The target is a polyketide cyclase/dehydrase.

Target sequence: MKEIYTEIEINAPAGAVWSMLTDFDRFPQWNPFMKRFSGNLQEGAKLEIFINPPNSRGMTIKPEILEYEPGKKLRWLGVLGVRRLFDGEHSWTTEEINEDKTLFIQKEVFTGLLVPLGSGLLKNTATGFEMMNQALKEETEKEQ

Starting minibinder sequence: SKDEEEKRRLRRKIKDASIDLLAAESGKAKAKYARKFLKYAKKLKKFKLNDEQKEFMSLVEPALPILEKFVKKYEKENQ

This is the structural model for those sequences.
Amino acid sequence: MKEIYTEIEINAPAGAVWSMLTDFDRFPQWNPFMKRFSGNLQEGAKLEIFINPPNSRGMTIKPEILEYEPGKKLRWLGVLGVRRLFDGEHSWTTEEINEDKTLFIQKEVFTGLLVPLGSGLLKNTATGFEMMNQALKEETEKEQ
Amino acid sequence: SKDEEEKRRLRRKIKDASIDLLAAESGKAKAKYARKFLKYAKKLKKFKLNDEQKEFMSLVEPALPILEKFVKKYEKENQ
């Protein structure tokens, strides 16, 4: 089991951050990591995400939503290849610090038989989280 | 040595096949890269392995039955 945990403080209200985060049609314009994202935000629904971390070719995944709390949390399970080889449980969380400042947390827990062989993929993914976090911060703050 | 070079090449090929398998979107592509993973793992198992190389094989071996079953199922359904 491996975990990637990132967080970033965004100088914007939590609602503004969440609105930017869930305006999926705009992802191709600002999101350097998840360049396309679509789906209905409902537990059990399937998302479609094109992930393109740096130094890696892109891949489309169709994860299943495990938990959705509007304005606060979205968590999903992505299965790469064959089940149990490389499963990623990914989450976005927004936490209000105050009315003008929000903590955005992006986390993923990887399980599966091939995870120990995927250290390069994990490193590229961690870099992708940091790039996305910074881009989300910049995009949200310029609209405030 | 040539053996150490080949073992290093095979470990790289196994890792590459795993990445390609994980990124594969179709059953055809998944089966292709699963077959490559299995092929290179089988070749590497035939060498005498030092402790580091045995540790690598211990990470690879659990996936072999799952991939063998997947490839066999795919071939049955598409042959």

All structures and binding changes here are computed by a model that predicts each variant's interface, and none is measured.

Is the L22W mutant predicted to be a stronger binder than the starting design, or a weaker one?

A weaker one, so the starting design remains the incumbent, the design to beat. Leu22, on the binder's first helix, rests against the target's Leu80 and Phe86. With tryptophan there, the binder cannot be placed reliably on the target, which suggests that the double ring is too bulky for this spot.

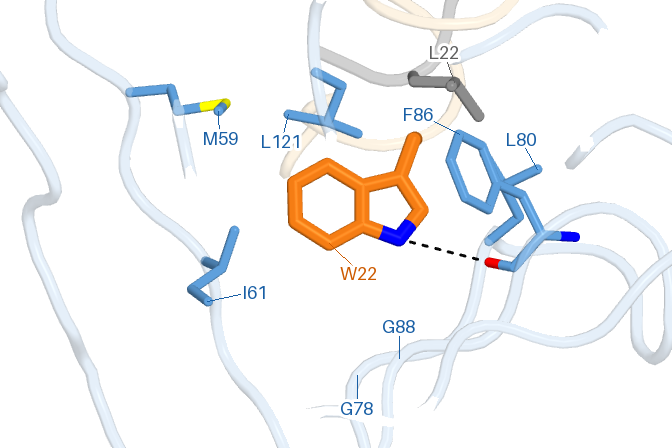
L22W is shown near the target's Met59, Leu80, Phe86 and Leu121, with the old side chain gray, the new one orange and target residues blue. Each close-up shows one of several predicted models, with close polar atoms joined by dashes; the description keeps to bonds found in a majority of the models.

Do L22I and A23H give this binder better predicted affinity than the incumbent has?

Yes, better predicted affinity, and both mutations are carried forward. Ile22 keeps leucine's contacts with the target's Leu80 and Phe86 and adds Leu121. Next door, Ala23 only grazes the target's Arg57 and Met59, whereas His23 lies against both. On the binder's third helix, Ile66 and Leu67 also gain contact with the target's Leu85. Fuller coverage of this largely nonpolar surface probably helps, though neither mutation can be credited alone.

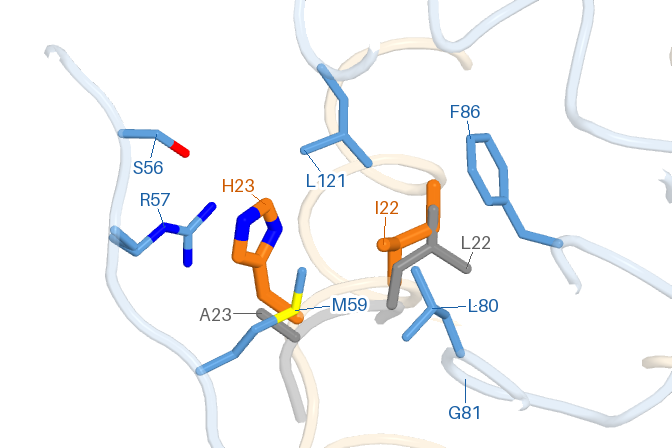
L22I and A23H are shown with the target's Arg57, Met59, Leu80, Phe86 and Leu121.

I'm curious: are S18E and L21I expected to leave the target bound more firmly than the incumbent does?

No, far less firmly in the prediction. In the incumbent's first helix, Ser18 just reaches the target's Leu114 and Leu117, and Leu21 covers the target's Gly81. The mutant has no dependable bound arrangement. A charged glutamate beside two leucines is a plausible cause, but the altered branching at binder position 21 could contribute.

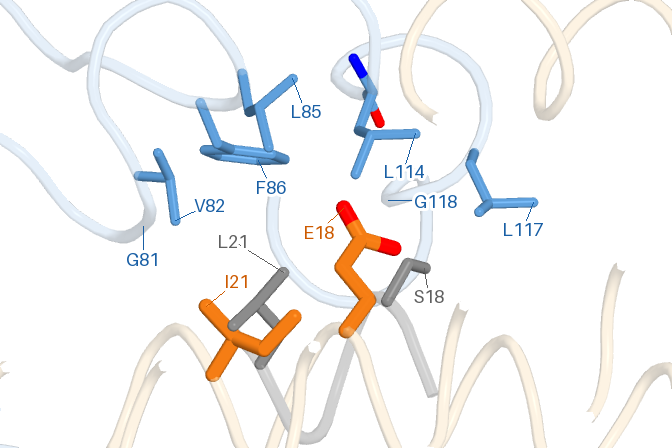
S18E and L21I appear beside the target's Gly81, Val82, Leu114 and Leu117.

Which better describes the mutant with S18M and E25D: a stronger predicted binder than the incumbent, or a weaker one?

A much stronger one, and it becomes the incumbent. Met18 settles against the target's Leu114 and Leu117, which serine hardly reaches, and the binder's Leu59 regains contact with that same Leu117. In a binder loop, Glu25 hydrogen-bonds to the backbone of the target's Thr60, while the shorter Asp25 finds no lasting partner. A flexible, nonpolar methionine meeting two leucines seems the likelier source of the gain, although the mutations are not tested separately.

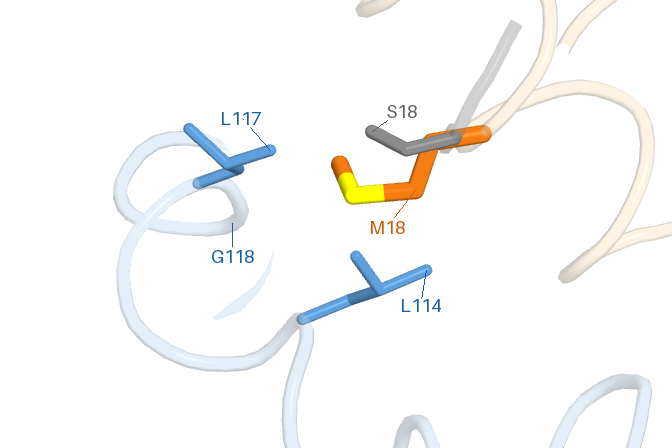
S18M is shown with the target's Leu114, Leu117 and Gly118.

Does L59Y improve on the incumbent's computed affinity for the target?

Yes, computed affinity improves, and the tyrosine is kept. On the binder's third helix, both Leu59 and Tyr59 lie against the target's Pro116 and Leu117. The partners are unchanged, so they do not explain the gain. Aromatic rings often stack well on proline, and tyrosine may simply cover the same patch better.

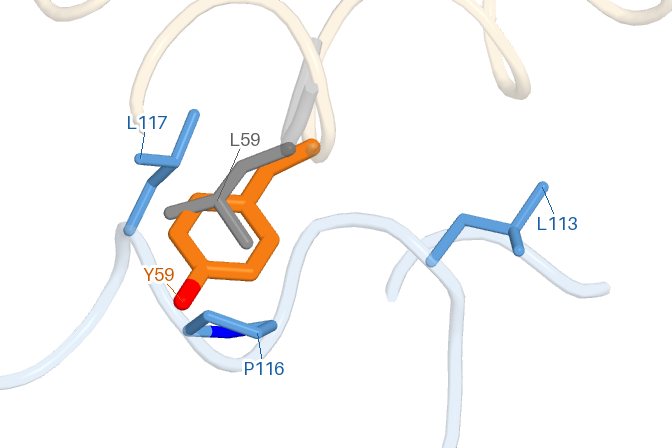
L59Y is shown with the target's Leu113, Pro116 and Leu117.

I'd appreciate your insight on K15R: does the modelled mutant hold the target more firmly than the incumbent does?

No, about as firmly in the model, so lysine stays. Lys15, on the binder's first helix, only brushes the target's Leu117, and arginine does the same. Exchanging one long, positive side chain for another at the rim of the interface seems to matter little.

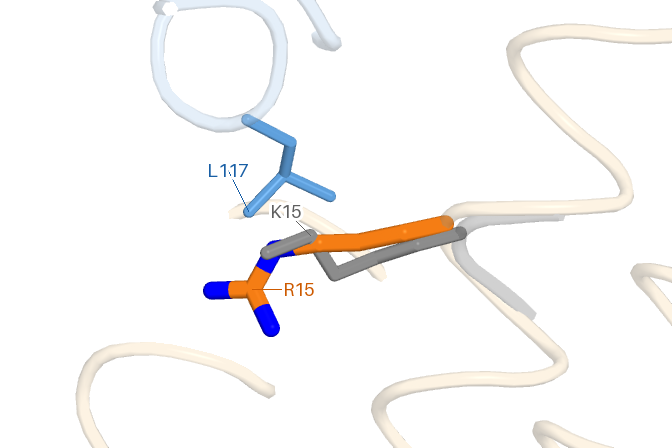
K15R appears next to the target's Leu117.

With F56W and I66V, is the binder predicted to be stronger than the incumbent, or weaker?

Neither; it is predicted to bind about equally, and the pair is not adopted. Both positions lie on the binder's third helix. Trp56 meets the target's Leu117 just as phenylalanine does. Ile66 touches the target's Arg84 and Leu85, while the smaller valine keeps only Leu85. These conservative changes appear tolerable, though opposing effects could be cancelling.

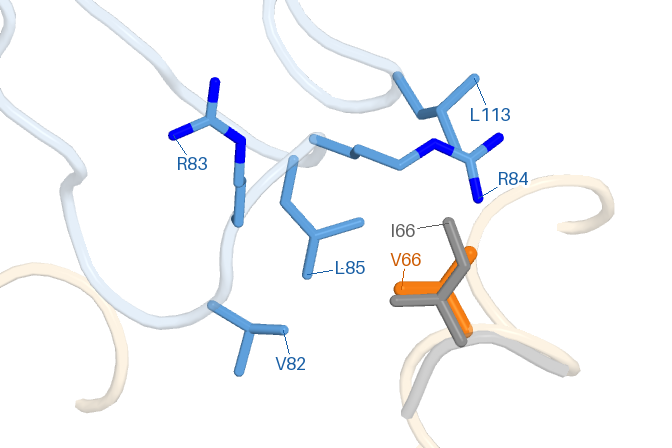
I66V is shown with the target's Val82, Arg83, Arg84, Leu85 and Leu113.

Do K15F and L67W bring better predicted affinity than the incumbent has?

No, far poorer predicted affinity. In the incumbent, Lys15 skims the target's Leu117 and Leu67 sits against the target's Leu85, but the mutant's placement is too uncertain to assign contacts. Tryptophan may overcrowd a space that suits leucine, although the phenylalanine cannot be cleared of blame.

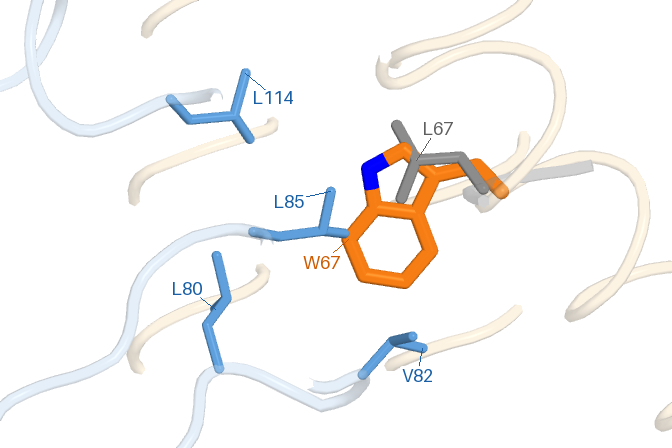
L67W is shown among the target's Leu80, Val82, Leu85 and Leu114.

I wonder about I22V with A63M: is the target expected to be bound more firmly than by the incumbent?

No, it is expected to be bound much less firmly. The binder's Ile22 touches the target's Met59, Leu80, Phe86 and Leu121, and the shorter valine loses Met59. On the third helix, Ala63 sits against the target's Leu114, and methionine reaches Leu113 as well. Valine may underfill its site, or methionine may prop apart surfaces that alanine lets come close. Either way, a new contact is no guarantee of a better design.

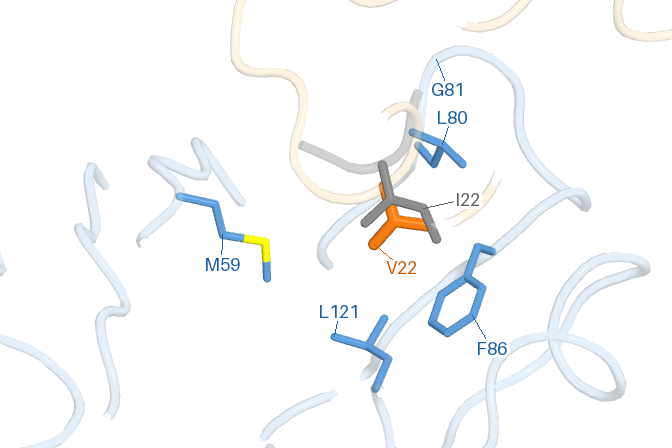
I22V is shown with the target's Met59, Leu80, Phe86 and Leu121.

Do D20S and F37M make a stronger predicted binder than the incumbent, or a weaker one?

Neither; predicted binding is about the same, and the incumbent stands. Asp20, on the binder's first helix, forms a salt bridge with the target's Arg57, which serine scarcely touches. On the second helix, Met37 takes over phenylalanine's contact with the target's Leu114. The salt bridge may be worth little, as is common for charge pairs exposed to water, unless methionine is making up for its loss.

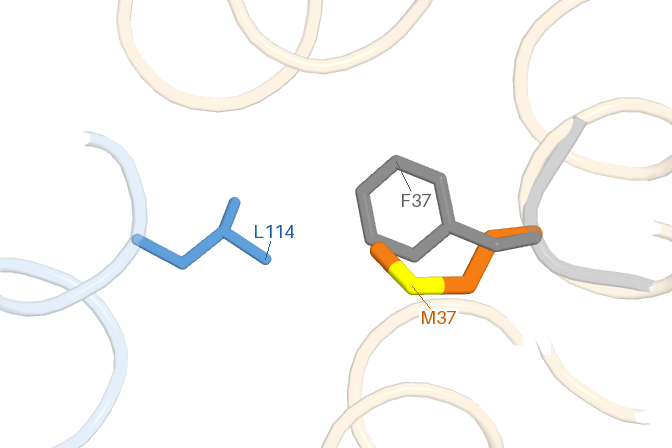
F37M appears beside the target's Leu114.

Is computed affinity better with I66F and F70N than with the incumbent?

No, it is computed to be far poorer. Phe66 keeps isoleucine's contact with the target's Leu85 but trades Arg84 for Val82. The binder's Phe70 covers that valine in the incumbent, whereas Asn70 makes no stable contact. The target's Gly81 gains a backbone hydrogen bond with the binder's Ile22 but loses its packing against the binder's Lys30. Replacing a nonpolar ring with a small polar group probably hurts, and extra bulk at position 66 may add to the cost.

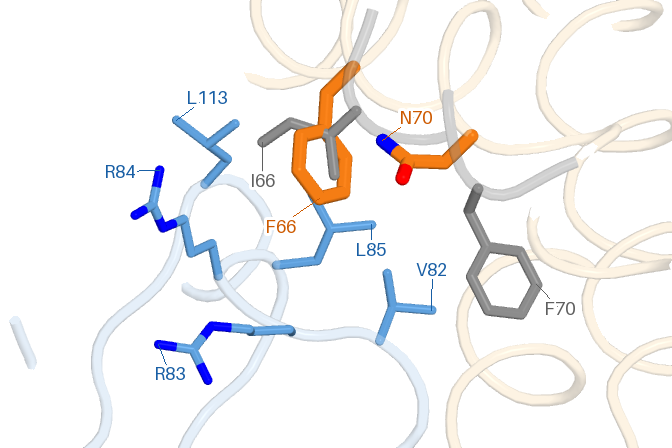
I66F and F70N are shown with the target's Val82, Arg84 and Leu85.

Could you tell me whether Y59N is predicted to grip the target more firmly than the incumbent does?

No, the predicted grip is less firm. The binder's Asn59 still touches the target's Pro116 and Leu117, as tyrosine does, so no lost partner accounts for the drop. Since leucine also trails tyrosine here, a broad ring appears to suit this patch better than a smaller side chain, polar or not.

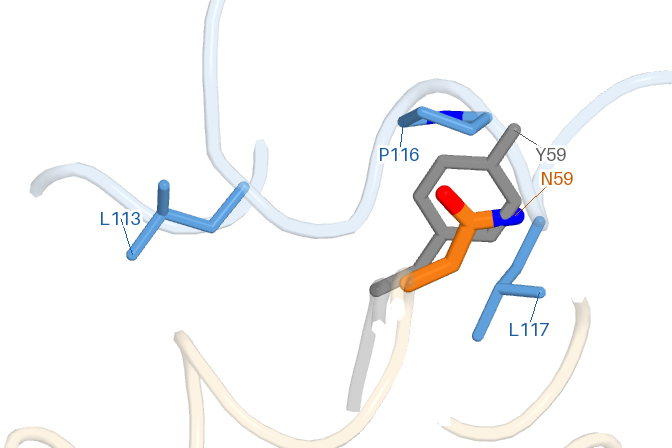
Y59N is shown with the target's Leu113, Pro116 and Leu117.

Which better describes the I66W mutant as modelled: a stronger binder than the incumbent, or a weaker one?

A weaker one in the model. Trp66 retains isoleucine's contacts with the target's Arg84 and Leu85, adds Leu113 and hydrogen-bonds to the backbone of Arg83. Meanwhile, the binder's Pro62 loses its contact with the target's Leu113. The large ring may win its new contacts by displacing a neighbour that already fits.

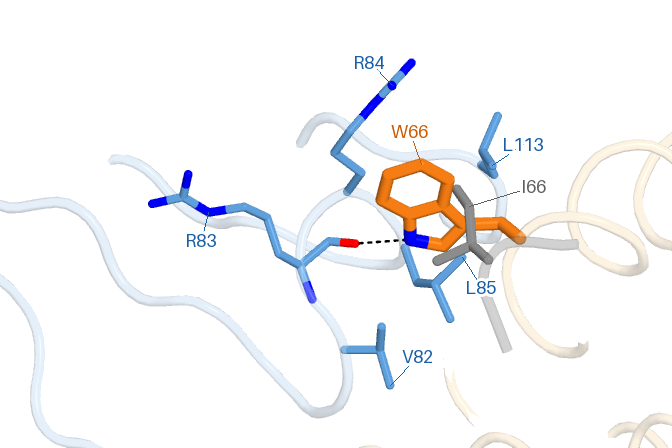
I66W appears with the target's Arg83, Arg84, Leu85 and Leu113.

Do H23Y and F70L raise the expected affinity above the incumbent's?

No, expected affinity falls sharply. The binder's His23 lies against the target's Arg57 and Met59 and hydrogen-bonds to the Arg57 backbone. Tyrosine keeps Met59 and reaches the target's Leu121, but gives up Arg57 altogether. Leu70 meets the target's Gly81, where phenylalanine meets Val82. The binder's Met18, Ile19 and Leu21 gain nonpolar contacts, while its Lys30 loses a hydrogen bond to the Gly81 backbone. The lost hydrogen bonds may outweigh the added packing.

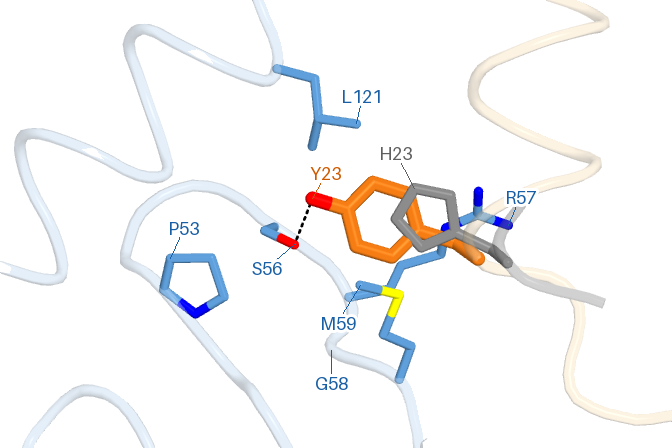
H23Y is shown with the target's Arg57, Gly58, Met59 and Leu121.

I'm curious about Y59I with A63K: is the target held more firmly in the prediction than it is by the incumbent?

No, it is predicted to be held far less firmly. The incumbent's Tyr59 covers the target's Pro116 and Leu117, and its Ala63 tucks against the target's Leu114. No trustworthy complex emerges for the mutant. Removing the ring and pushing a long, charged lysine toward a leucine could both be costly.

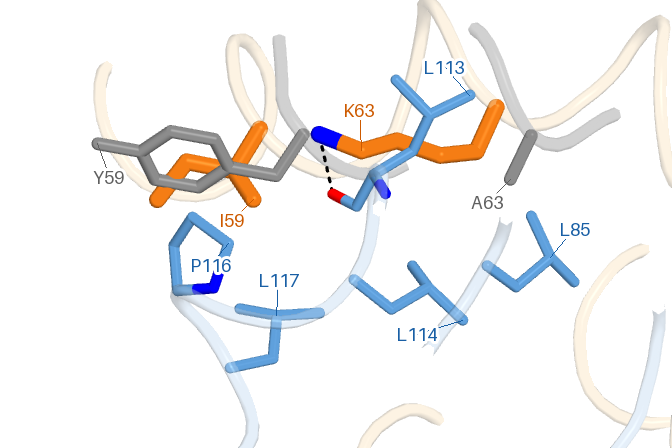
Y59I and A63K are shown with the target's Leu113, Leu114, Pro116 and Leu117.

Is the mutant with I22L and P62F a stronger predicted binder than the incumbent, or a weaker one?

A much weaker one. In the incumbent, Ile22 nestles among the target's Met59, Leu80, Phe86 and Leu121, and Pro62 on the third helix touches the target's Leu113. Where the mutant sits is uncertain. The starting design forms a modelled interface with Leu22, so suspicion falls more on Phe62, which adds bulk and removes proline's backbone constraint, but its effect is not isolated.

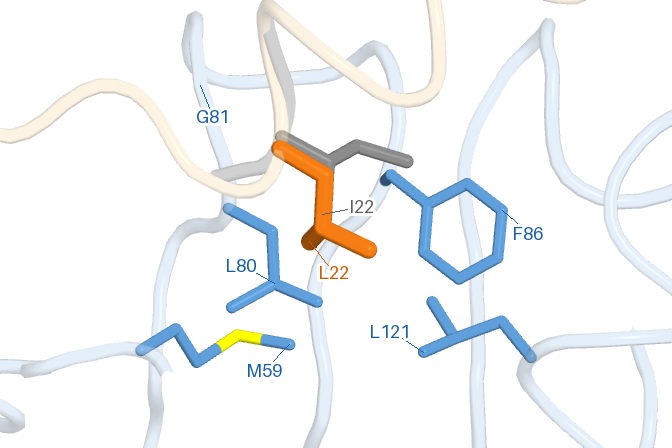
I22L is shown near the target's Met59, Leu80, Phe86 and Leu121, with the mutant laid onto the incumbent's pose.

Do I66L and F70L give better predicted affinity than the incumbent has?

No, about equal predicted affinity, so neither is kept. Leu66 preserves isoleucine's contacts with the target's Arg84 and Leu85, and Leu70 keeps phenylalanine's partner, the target's Val82, while adding Gly81. The binder's Leu21, Ala63 and Lys69 gain contacts, but its Ile22 loses the target's Met59 and its Lys30 lets go of Gly81. These shifts seem to balance. Because F70L is tolerated here, H23Y looks the likelier cause of the earlier drop when those two are paired.

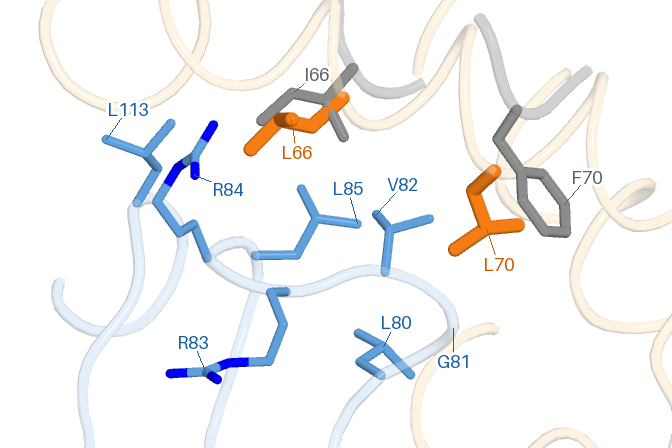
I66L and F70L appear with the target's Gly81, Val82, Arg84 and Leu85.

Which design comes out best overall?

It is the one carrying S18M, L22I, A23H, E25D and L59Y. It is predicted to bind far better than the starting design, and its interface is modelled with confidence.

Final sequence: SKDEEEKRRLRRKIKDAMIDLIHADSGKAKAKYARKFLKYAKKLKKFKLNDEQKEFMSYVEPALPILEKFVKKYEKENQ

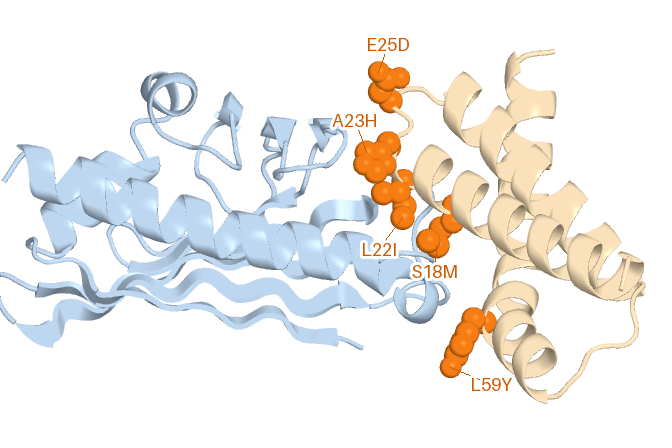
The whole final complex shows the target in pale blue and the binder in pale orange, with side chains that differ from the start as orange spheres.

What does this target want from a binder?

The predictions favor closely fitted, mostly nonpolar side chains over the target's Met59, Leu80 to Phe86, and Leu113 to Leu121. On the binder's first helix, they favor methionine at 18 against the target's leucines, isoleucine at 22 in the hydrophobic cluster, and histidine at 23, which both packs and hydrogen-bonds to the target's backbone. Each of these arrives with another mutation, so its share is inferred. On the third helix, they favor tyrosine at 59, a medium aliphatic residue at 66 and a nonpolar one at 70, with Pro62, Ala63 and Leu67 left in place. Binder positions 37 and 56 appear to accept other hydrophobic residues, and the salt bridge from position 20 seems dispensable.

The predictions disfavor tryptophan at binder positions 22 and 66, and asparagine at 59. Less certainly, since the evidence comes from paired mutations, they disfavor a negative charge at 18, tyrosine at 23, long or bulky replacements at 62, 63 and 67, and a small polar residue at 70.